# Refining a minibinder against the CBM21 domain of PIG2

The target is the CBM21 domain of GSY2-interacting protein PIG2, from Saccharomyces cerevisiae.

Target sequence: LNLSRGRPVFLQEITLLTGFHNMVIIGKVFVKNIYFDKKIIVRYTWDAWRTFHESECVYFSNANGILPGSNMDIFKFSIDDIHNPNDKDSNISQLEFCIQYLTWGVDRSRKEYWDNNDSANYKID

Starting minibinder, 65 residues: MEELYFIRAELILEDLKTGEIMELELFIFPPTRDEEEVKKMIEKSVFEEYGAKILEFRAEEVELN

Computed backbone of the complex, before any changes:
């Protein structure tokens, strides 16, 4: 299977971890090694893009155990600003997000890539 | 439809240090359609990330919209 579909950044997984007082969303993202300096930003919304927030991903591991030979790493982000009141409002409780990947070379080359689920964004209830 | 498939897994976990029971909902693009390999991958991840073991595992293929 070719999960990347030729893209240098794409979603691996989303985990919803429910605790006693809160819910935390943890995501993992595959990132192709193009240049050493990288910045991966998740832009997300709870209100159909009337407002949005950003979470910066941090390095988690290489992807060799899942995508051998791909030259990819796994980065991890978290979203923990979920309010308990969302349990009543089914119209607005949907998480939508997309992923931006910026990378820079030593020669000041800059590349920018997105994973926005083919322009529909990722949506999680 | 799509060449990729997407699964939703519901897990009941036990924290190995405290015995606390936790519920976890996971949405993942698995690297394989081999259900046993996907389950093994998830078990390893849960142990490494949360220090927990799986008591119950339930998964279904879902569509991305």
């Amino acid at each position: 299977l070719n999960l990347s579909r030729g893209r240098p950044v794409f979603l691996q997984e989303i985990t919803l971890l429910t605790g006693f007082h809160n819910m935390v969303i943890i995501g993992k993202v595959f990132v192709k090694n193009i240049y050493f300096d990288k910045k991966i930003i998740v832009r997300y919304t709870w209100d159909a893009w009337r407002t949005f927030h950003e979470s910066e991903c941090v390095y988690f591991s290489n992807a060799n155990g899942i995508l051998p030979g791909s030259n990819m790493d796994i980065f991890k982000f978290s979203i923990d600003d979920i309010h308990n009141p969302n349990d009543k409002d089914s119209n607005i409780s949907q998480l939508e997000f997309c992923i931006q990947y910026l990378t820079w070379g030593v020669d000041r080359s800059r590349k920018e890539y997105w994973d926005n689920n083919d322009s529909a964004n990722y949506k999680i209830d | 439809m799509e060449e990729l498939y997407f699964i939703r897994a519901e897990l009941i976990l036990e924290d190995l240090k405290t015995g606390e029971i936790m519920e976890l909902e996971l949405f993942i693009f698995p690297p394989t359609r081999d259900e046993e390999e996907v389950k093994k991958m998830i078990e390893k991840s849960v142990f490494e990330e949360y220090g927990a073991k799986i008591l119950e595992f339930r998964a279904e293929e879902v569509e991305l919209n």

All structures and outcomes here are computed, with each swap judged by a model's assessment of the interface and none by experiment.

The site centres on an exposed strand of the target. The binder's second strand and the loop after it run alongside, with binder E25, F27 and F29 making backbone hydrogen bonds to target L16, I14 and Q12, respectively. The binder's helix brings E49 and Y50 against the target's sheet, while binder L4 meets the target's N-terminal loop. Each variant is built on the current lead, the best design so far, and compared with it.

## 1. Positions 28, 29, 31 and 33

The swaps are I to N at position 28, F to G at position 29, P to F at position 31 and R to L at position 33. The modelled interface deteriorates.

In the starting design, binder I28 rests on target E13, binder F29 on target L11 and Y122, and binder P31 on target I66. The variant cannot be placed reliably. Losing the ring at 29 and the rigid proline may loosen the loop, though no single swap can be blamed.

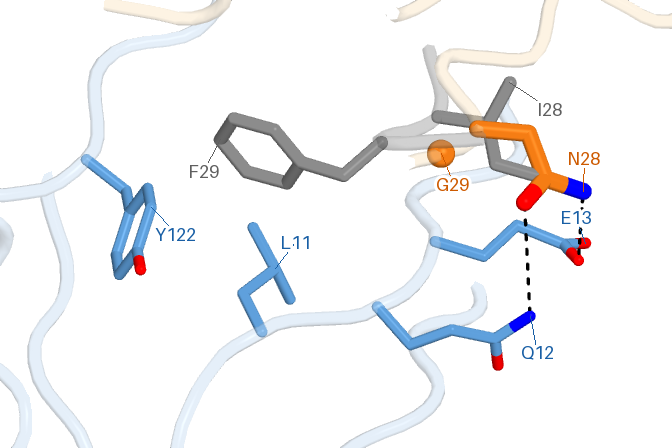
F to G at position 29 and I to N at position 28, with old side chains gray, new ones orange, and target L11, Q12, E13 and Y122 blue. In every panel, a dashed line is a polar contact in that particular model; the text goes by what most predictions agree on, which may be fewer bonds.

## 2. Positions 24 and 49

With L to W at position 24 and E to Y at position 49, the variant comes out behind in the prediction.

Binder L24 had covered target T15 and L17, and binder E49 had formed a salt bridge with target K28, despite the like charge of target E13 nearby. The new pose is uncertain, so crowding and loss of the charge pair are only possible explanations.

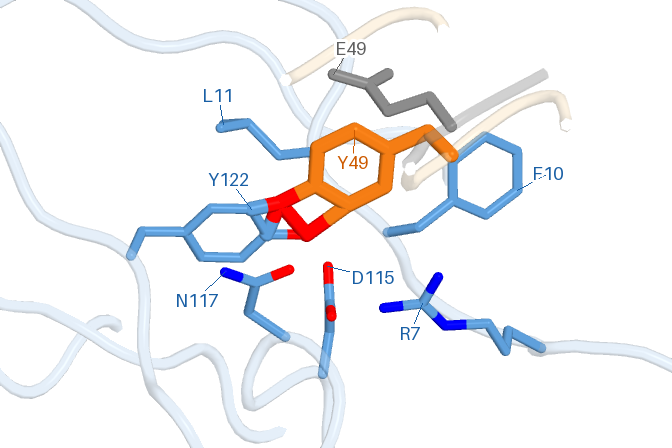
E to Y at position 49, with the old binder overlaid on the new pose, near target R7, F10, L11 and Y122.

## 3. Position 25

Swapping E to L at position 25 leaves predicted binding about the same.

The backbone bond to target L16 survives, and the leucine adds nonpolar contact with that residue. Meanwhile, binder F6 takes over target L11 and Y122 from binder F29. These changes bring no net benefit, and the starting design stays.

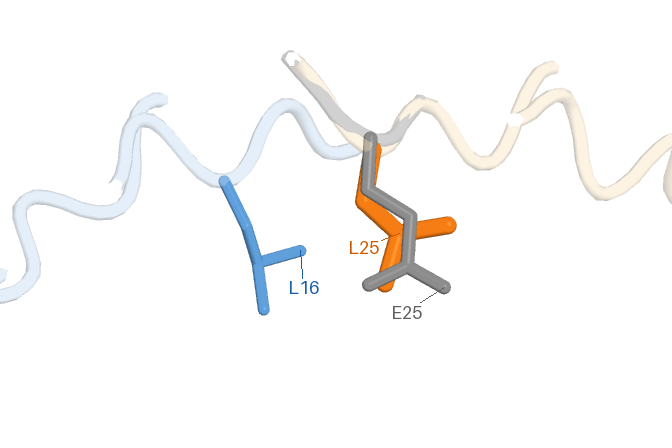
E to L at position 25, beside target L16.

## 4. Position 26

A variant with L to Q at position 26 comes out level in the prediction.

On the second strand, leucine lay against target E13 and T15. Glutamine keeps the T15 contact and adds a hydrogen bond to it, but leaves E13. The polar bond may simply offset the lost packing. The swap is not kept.

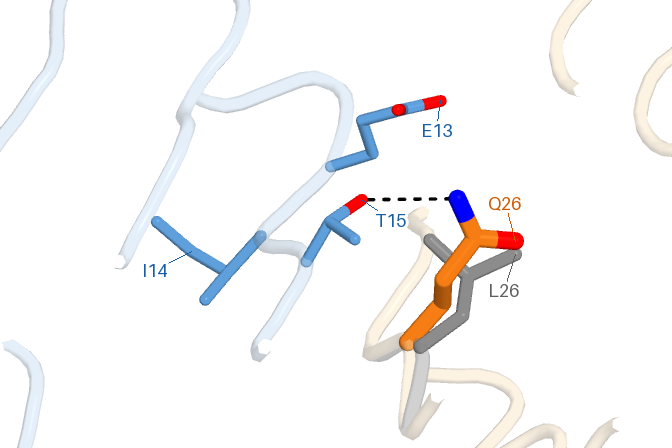
L to Q at position 26, facing target E13, I14 and T15.

## 5. Positions 2, 22, 26 and 28

This variant combines E to V at position 2, M to Y at position 22, L to Q at position 26 and I to S at position 28. The modelled interface improves greatly.

Binder Q26 now hydrogen bonds to both target E13 and T15, and binder S28 still touches E13. Binder V2 picks up target N2, while binder Y22 has no stable partner. Polar side chains plausibly suit the target's glutamate and threonine better than two hydrocarbon ones did. Since Q26 alone changed little, at least one other swap contributes. All four pass into the current lead.

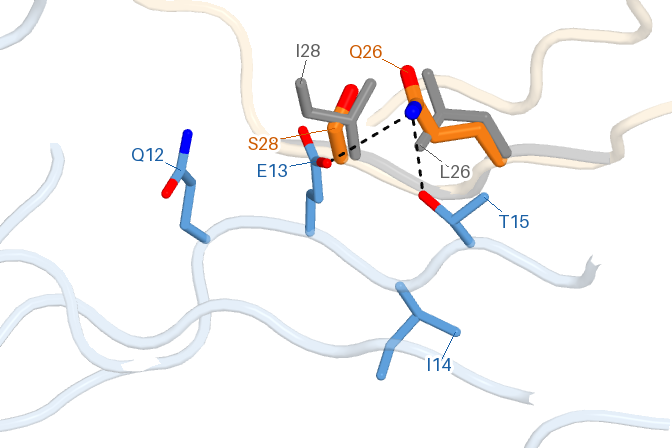
L to Q at position 26 and I to S at position 28, along target Q12, E13, I14 and T15.

## 6. Positions 22, 25, 28 and 49

Together, Y to M at position 22, E to L at position 25, S to Y at position 28 and E to Y at position 49 are predicted to impair binding severely.

No dependable pose emerges. Tyrosine may be too bulky where binder S28 met target E13, and at position 49 it cannot preserve the salt bridge to target K28. Both variants carrying binder Y49 have fallen behind, but neither tests it alone.

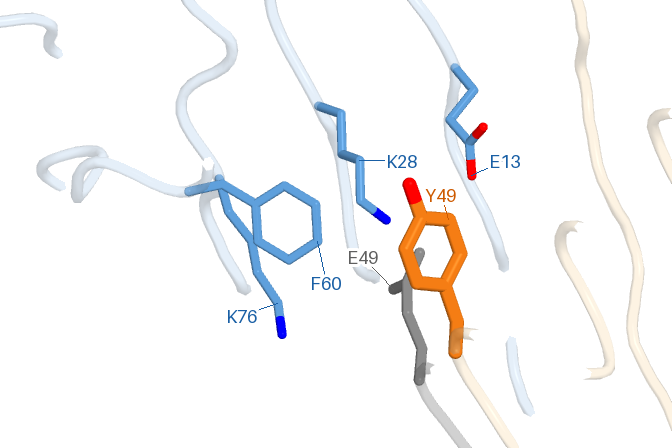
E to Y at position 49, with target E13, K28, F60 and K76.

## 7. Position 23

After E to S at position 23, the prediction is essentially unchanged.

Binder E23, on the second strand, only grazes target L16, L17 and T18, and serine grazes just T18. Elsewhere, gains such as binder Y22 reaching target F20 accompany losses such as binder F27 leaving target I124. The current lead keeps glutamate.

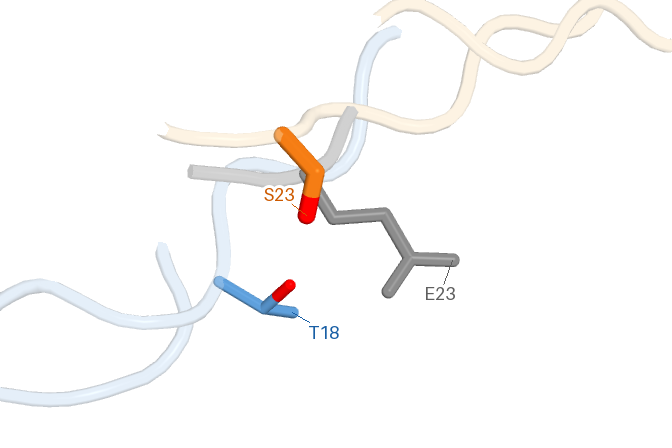
E to S at position 23, near target T18.

## 8. Positions 6, 23, 24 and 28

The swaps F to L at position 6, E to Y at position 23, L to M at position 24 and S to A at position 28 put the variant far behind in the prediction.

Binder Y23 gains a backbone bond to target T18, and binder M24 keeps leucine's contacts. However, the pose shifts: binder A28 hardly reaches target E13, and binder F27 and F29 lose target I124 and L11, respectively. Extending the pairing at one end may cost packing along the rest.

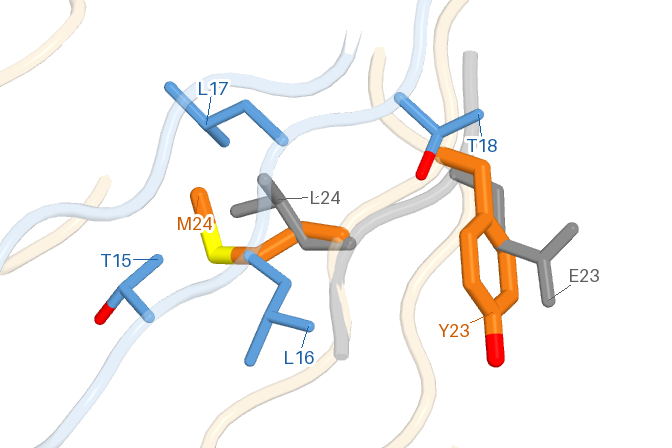
L to M at position 24 and E to Y at position 23, along target T15, L16, L17 and T18.

## 9. Position 13

Changing L to I at position 13 is predicted to impair binding.

Neither side chain makes lasting contact with the target from this spot on the first strand. Isoleucine branches closer to the backbone and might alter the binder's own packing, but the contacts do not explain the result.

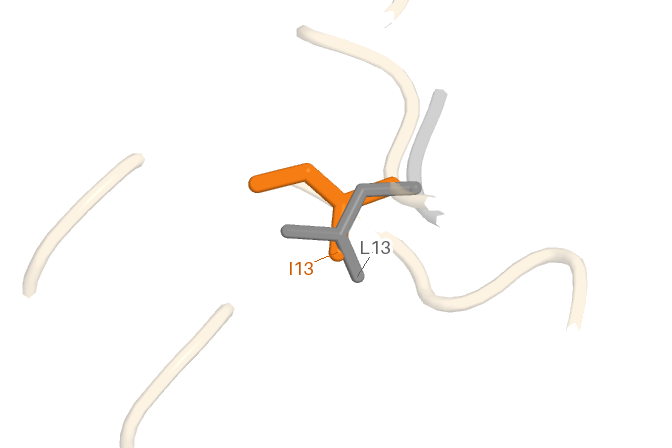
L to I at position 13, with no target residue near enough to draw.

## 10. Position 50

With Y to W at position 50, the modelled interface is about as good as before.

This helix residue trades target L17 for T15. Its neighbour, binder E49, gains a salt bridge to target K76 but loses target F60. The larger ring seems tolerated without offering an advantage, and tyrosine stays.

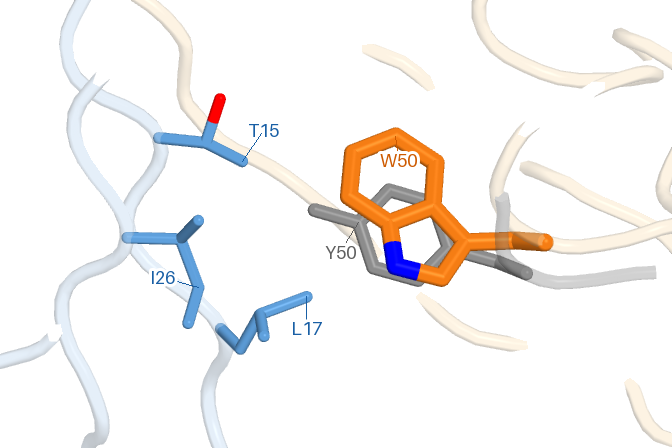
Y to W at position 50, with target T15, L17 and I26.

## 11. Position 2

The variant with V to P at position 2 comes out ahead in the prediction.

Valine sat against target N2, whereas proline merely brushes target L1. At the binder's other terminus, N65 gains a hydrogen bond to the backbone of target K123. Proline restricts backbone motion, so the benefit may come indirectly, from how the chain ends settle. P2 joins the current lead.

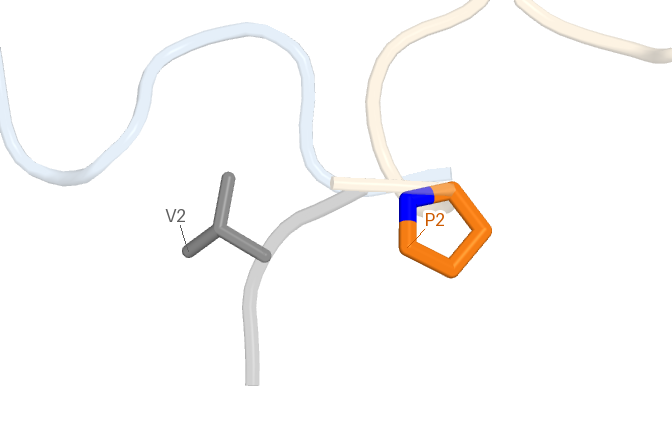
V to P at position 2, with the old binder overlaid on the new pose and no target residue close enough to show.

## 12. Positions 24, 29, 50 and 64

Here the swaps are L to M at position 24, F to W at position 29, Y to F at position 50 and L to Q at position 64. The modelled interface deteriorates sharply.

In the current lead, binder F29 contacts target L11 and Y122, and binder L64 contacts target N117 and Y122. Changing two partners of that tyrosine may unsettle the region, but without a trustworthy pose the cause remains open.

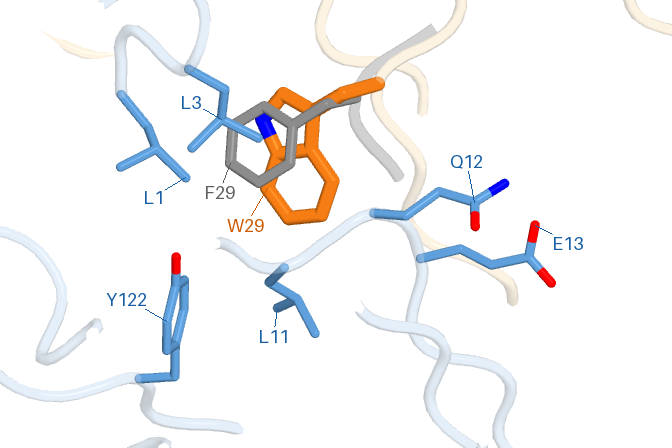
F to W at position 29, with target L3, L11, Q12 and Y122.

## 13. Position 23

On its own, E to A at position 23 is predicted to impair binding greatly.

Glutamate only skimmed target T18, and alanine has no consistent contact. The losses are distant: binder L4, F29 and P31 let go of target R5, L11 and I66, respectively. Serine was tolerated in an earlier lead, so polarity or strand preference may matter, but local contacts cannot account for so large a drop.

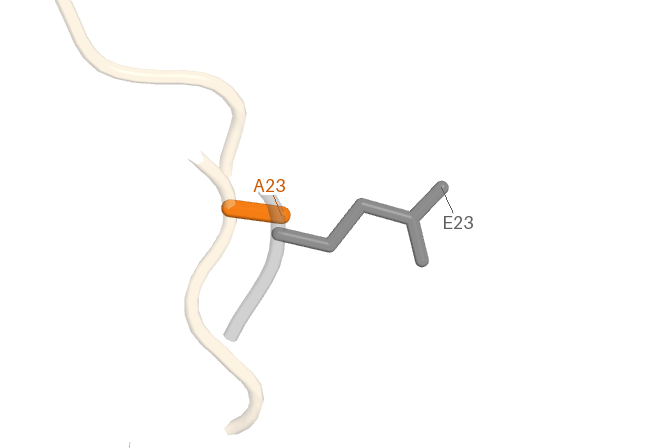
E to A at position 23, with no target residue within drawing range.

## 14. Positions 3, 29, 32 and 50

Combining E to N at position 3, F to Y at position 29, T to L at position 32 and Y to L at position 50 leaves the variant far behind in the prediction.

Binder Y29 moves from target L11 and Y122 to N2, F10 and Q12, and hydrogen bonds to the backbone of N2. Binder L50 meets target L17, while positions 3 and 32 contribute little contact. Binder L4 loses target R5, and binder L64 loses target N117. These mixed changes identify no clear cause.

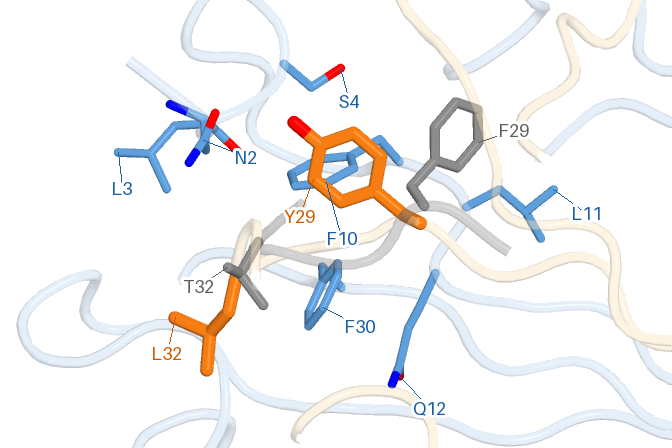
F to Y at position 29 and T to L at position 32, with target N2, F10, L11 and Q12.

## 15. Positions 1, 6, 28 and 29

With M to G at position 1, F to L at position 6, S to A at position 28 and F to W at position 29, the modelled interface deteriorates badly.

The binder's placement becomes uncertain. Its M1 and F6 had no persistent target contacts, while its S28 touched target E13. Binder L6 and A28 also appeared together in variant 8, which casts suspicion on them without isolating either.

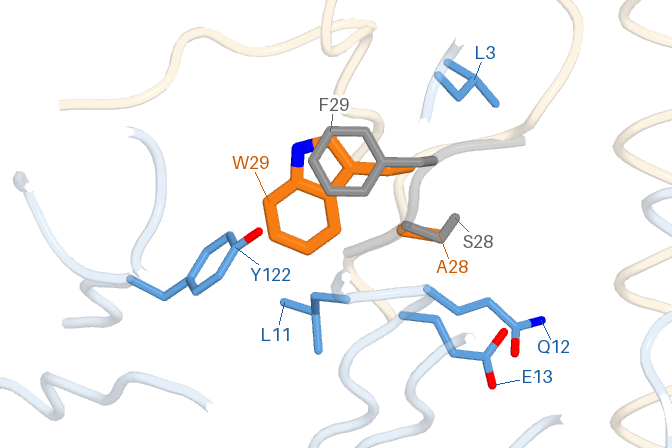
F to W at position 29 and S to A at position 28, near target L11, Q12, E13 and Y122.

## 16. Positions 24 and 29

Pairing L to M at position 24 with F to W at position 29 is predicted to improve binding.

Binder M24 retains target T15 and L17. Binder W29 keeps the backbone bond to target Q12 and spreads its larger ring across target N2, S4, F10, Q12, F30 and L67. Binder F6 takes up the vacated target L11 and Y122. Covering both patches probably helps, though methionine's share cannot be separated. Both swaps enter the current lead.

Variant 12 contained this same pair, so its decline traces to adding binder F50, Q64 or both. Variant 15 had W29 without F6, perhaps leaving no suitable ring for the vacated patch.

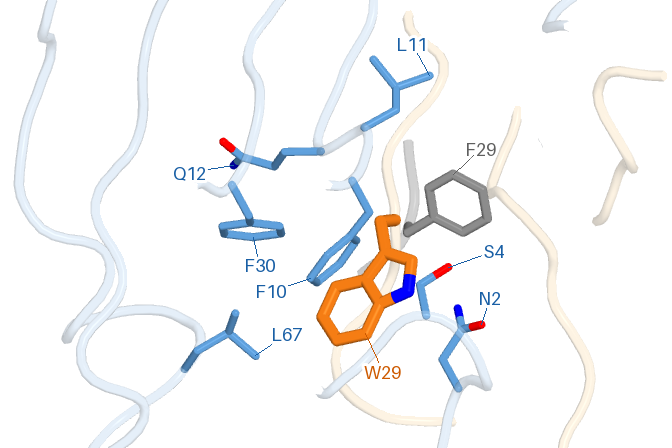
F to W at position 29, among target N2, S4, F10, Q12, F30 and L67.

## 17. Positions 25 and 64

The variant carrying E to L at position 25 and L to E at position 64 comes out far behind in the prediction.

Binder L64 had lain against target Y122 and used its backbone to bond with target N117 and K123. Glutamate instead touches target L3, the pose moves, and binder F6 loses its patch. Binder L25 keeps its backbone bond and was neutral earlier, so placing a charge at the nonpolar contact of position 64 is the likelier cause.

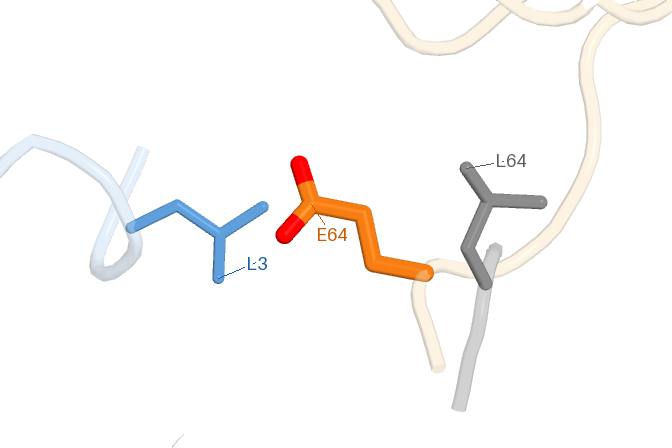
L to E at position 64, with the old binder overlaid on the new pose, beside target L3.

## 18. Positions 22, 24, 26 and 29

Four swaps restore starting residues: Y to M at position 22, M to L at position 24, Q to L at position 26 and W to F at position 29. The modelled interface deteriorates.

Binder F29 returns to target L11 and Y122, and binder F6 loses them. Binder L26 cannot make glutamine's hydrogen bond to target T15. New contacts near target T18 and F20 apparently fail to compensate.

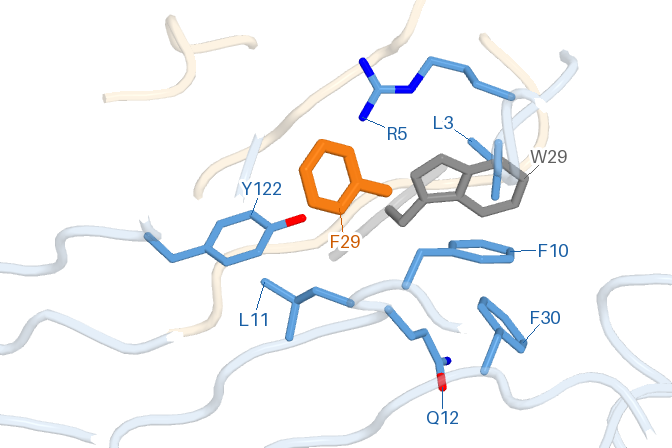
W to F at position 29, with target F10, L11, Q12, F30 and Y122.

## 19. Position 2

Reverting P to V at position 2 makes little difference to predicted binding.

Proline touches target L3, and valine touches target L1 instead. Proline's earlier advantage therefore seems to depend on the surrounding sequence. The current lead retains P2.

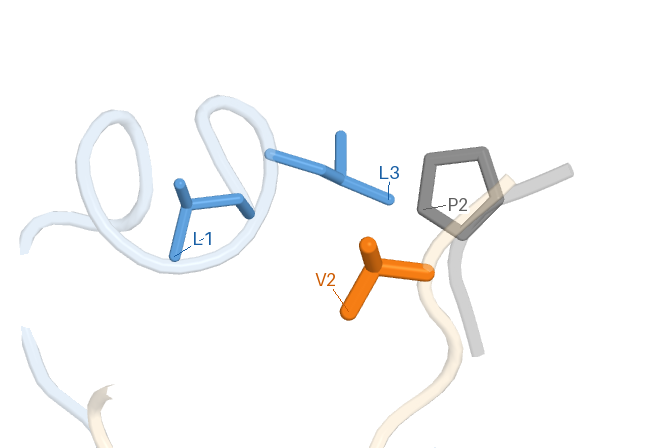
P to V at position 2, near target L1 and L3.

## The final design and what the target wants

Variant 16 is the best overall, with a confidently modelled interface that comes out far ahead of the start. Its changed residues are P2, Y22, M24, Q26, S28 and W29.

Final sequence: MPELYFIRAELILEDLKTGEIYEMEQFSWPPTRDEEEVKKMIEKSVFEEYGAKILEFRAEEVELN

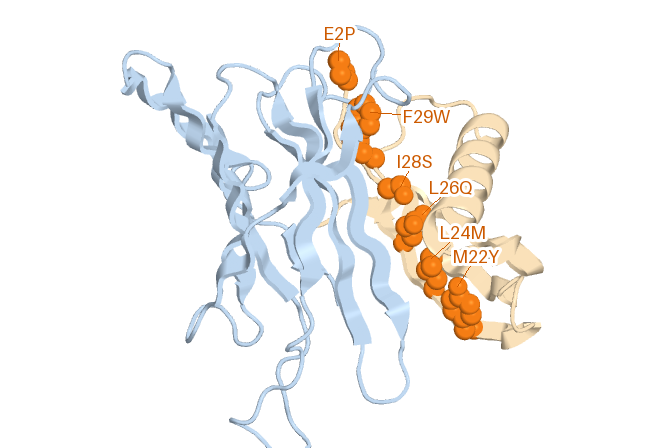
The final complex, with the target pale blue, the binder pale orange and side chains that differ from the start as orange spheres.

The predictions favor a binder that extends the target's sheet, pairing the backbone at positions 25, 27 and 29 with target L16, I14 and Q12. Along that strand, they favor nonpolar side chains at 24, against target T15 and L17, and at 27, against target I14, L16 and I124. Polar binder Q26 and small S28 appear to suit the area around target E13 and T15, although they helped only within a group of swaps.

Beyond the strand, the favored arrangement puts tryptophan at 29 against target F10, F30 and their neighbours, with binder F6 covering target L11 and Y122. Nonpolar binder L64 also meets that tyrosine. On the helix, acidic binder E49 pairs with target K28, and position 50 accepts tyrosine or tryptophan.

Single swaps argue against isoleucine at 13 and alanine at 23, even though those positions have little or no target contact. Combined swaps suggest, less firmly, avoiding glycine at 29, tyrosine at 49, leucine at 6 together with alanine at 28, and polar or charged side chains at 64.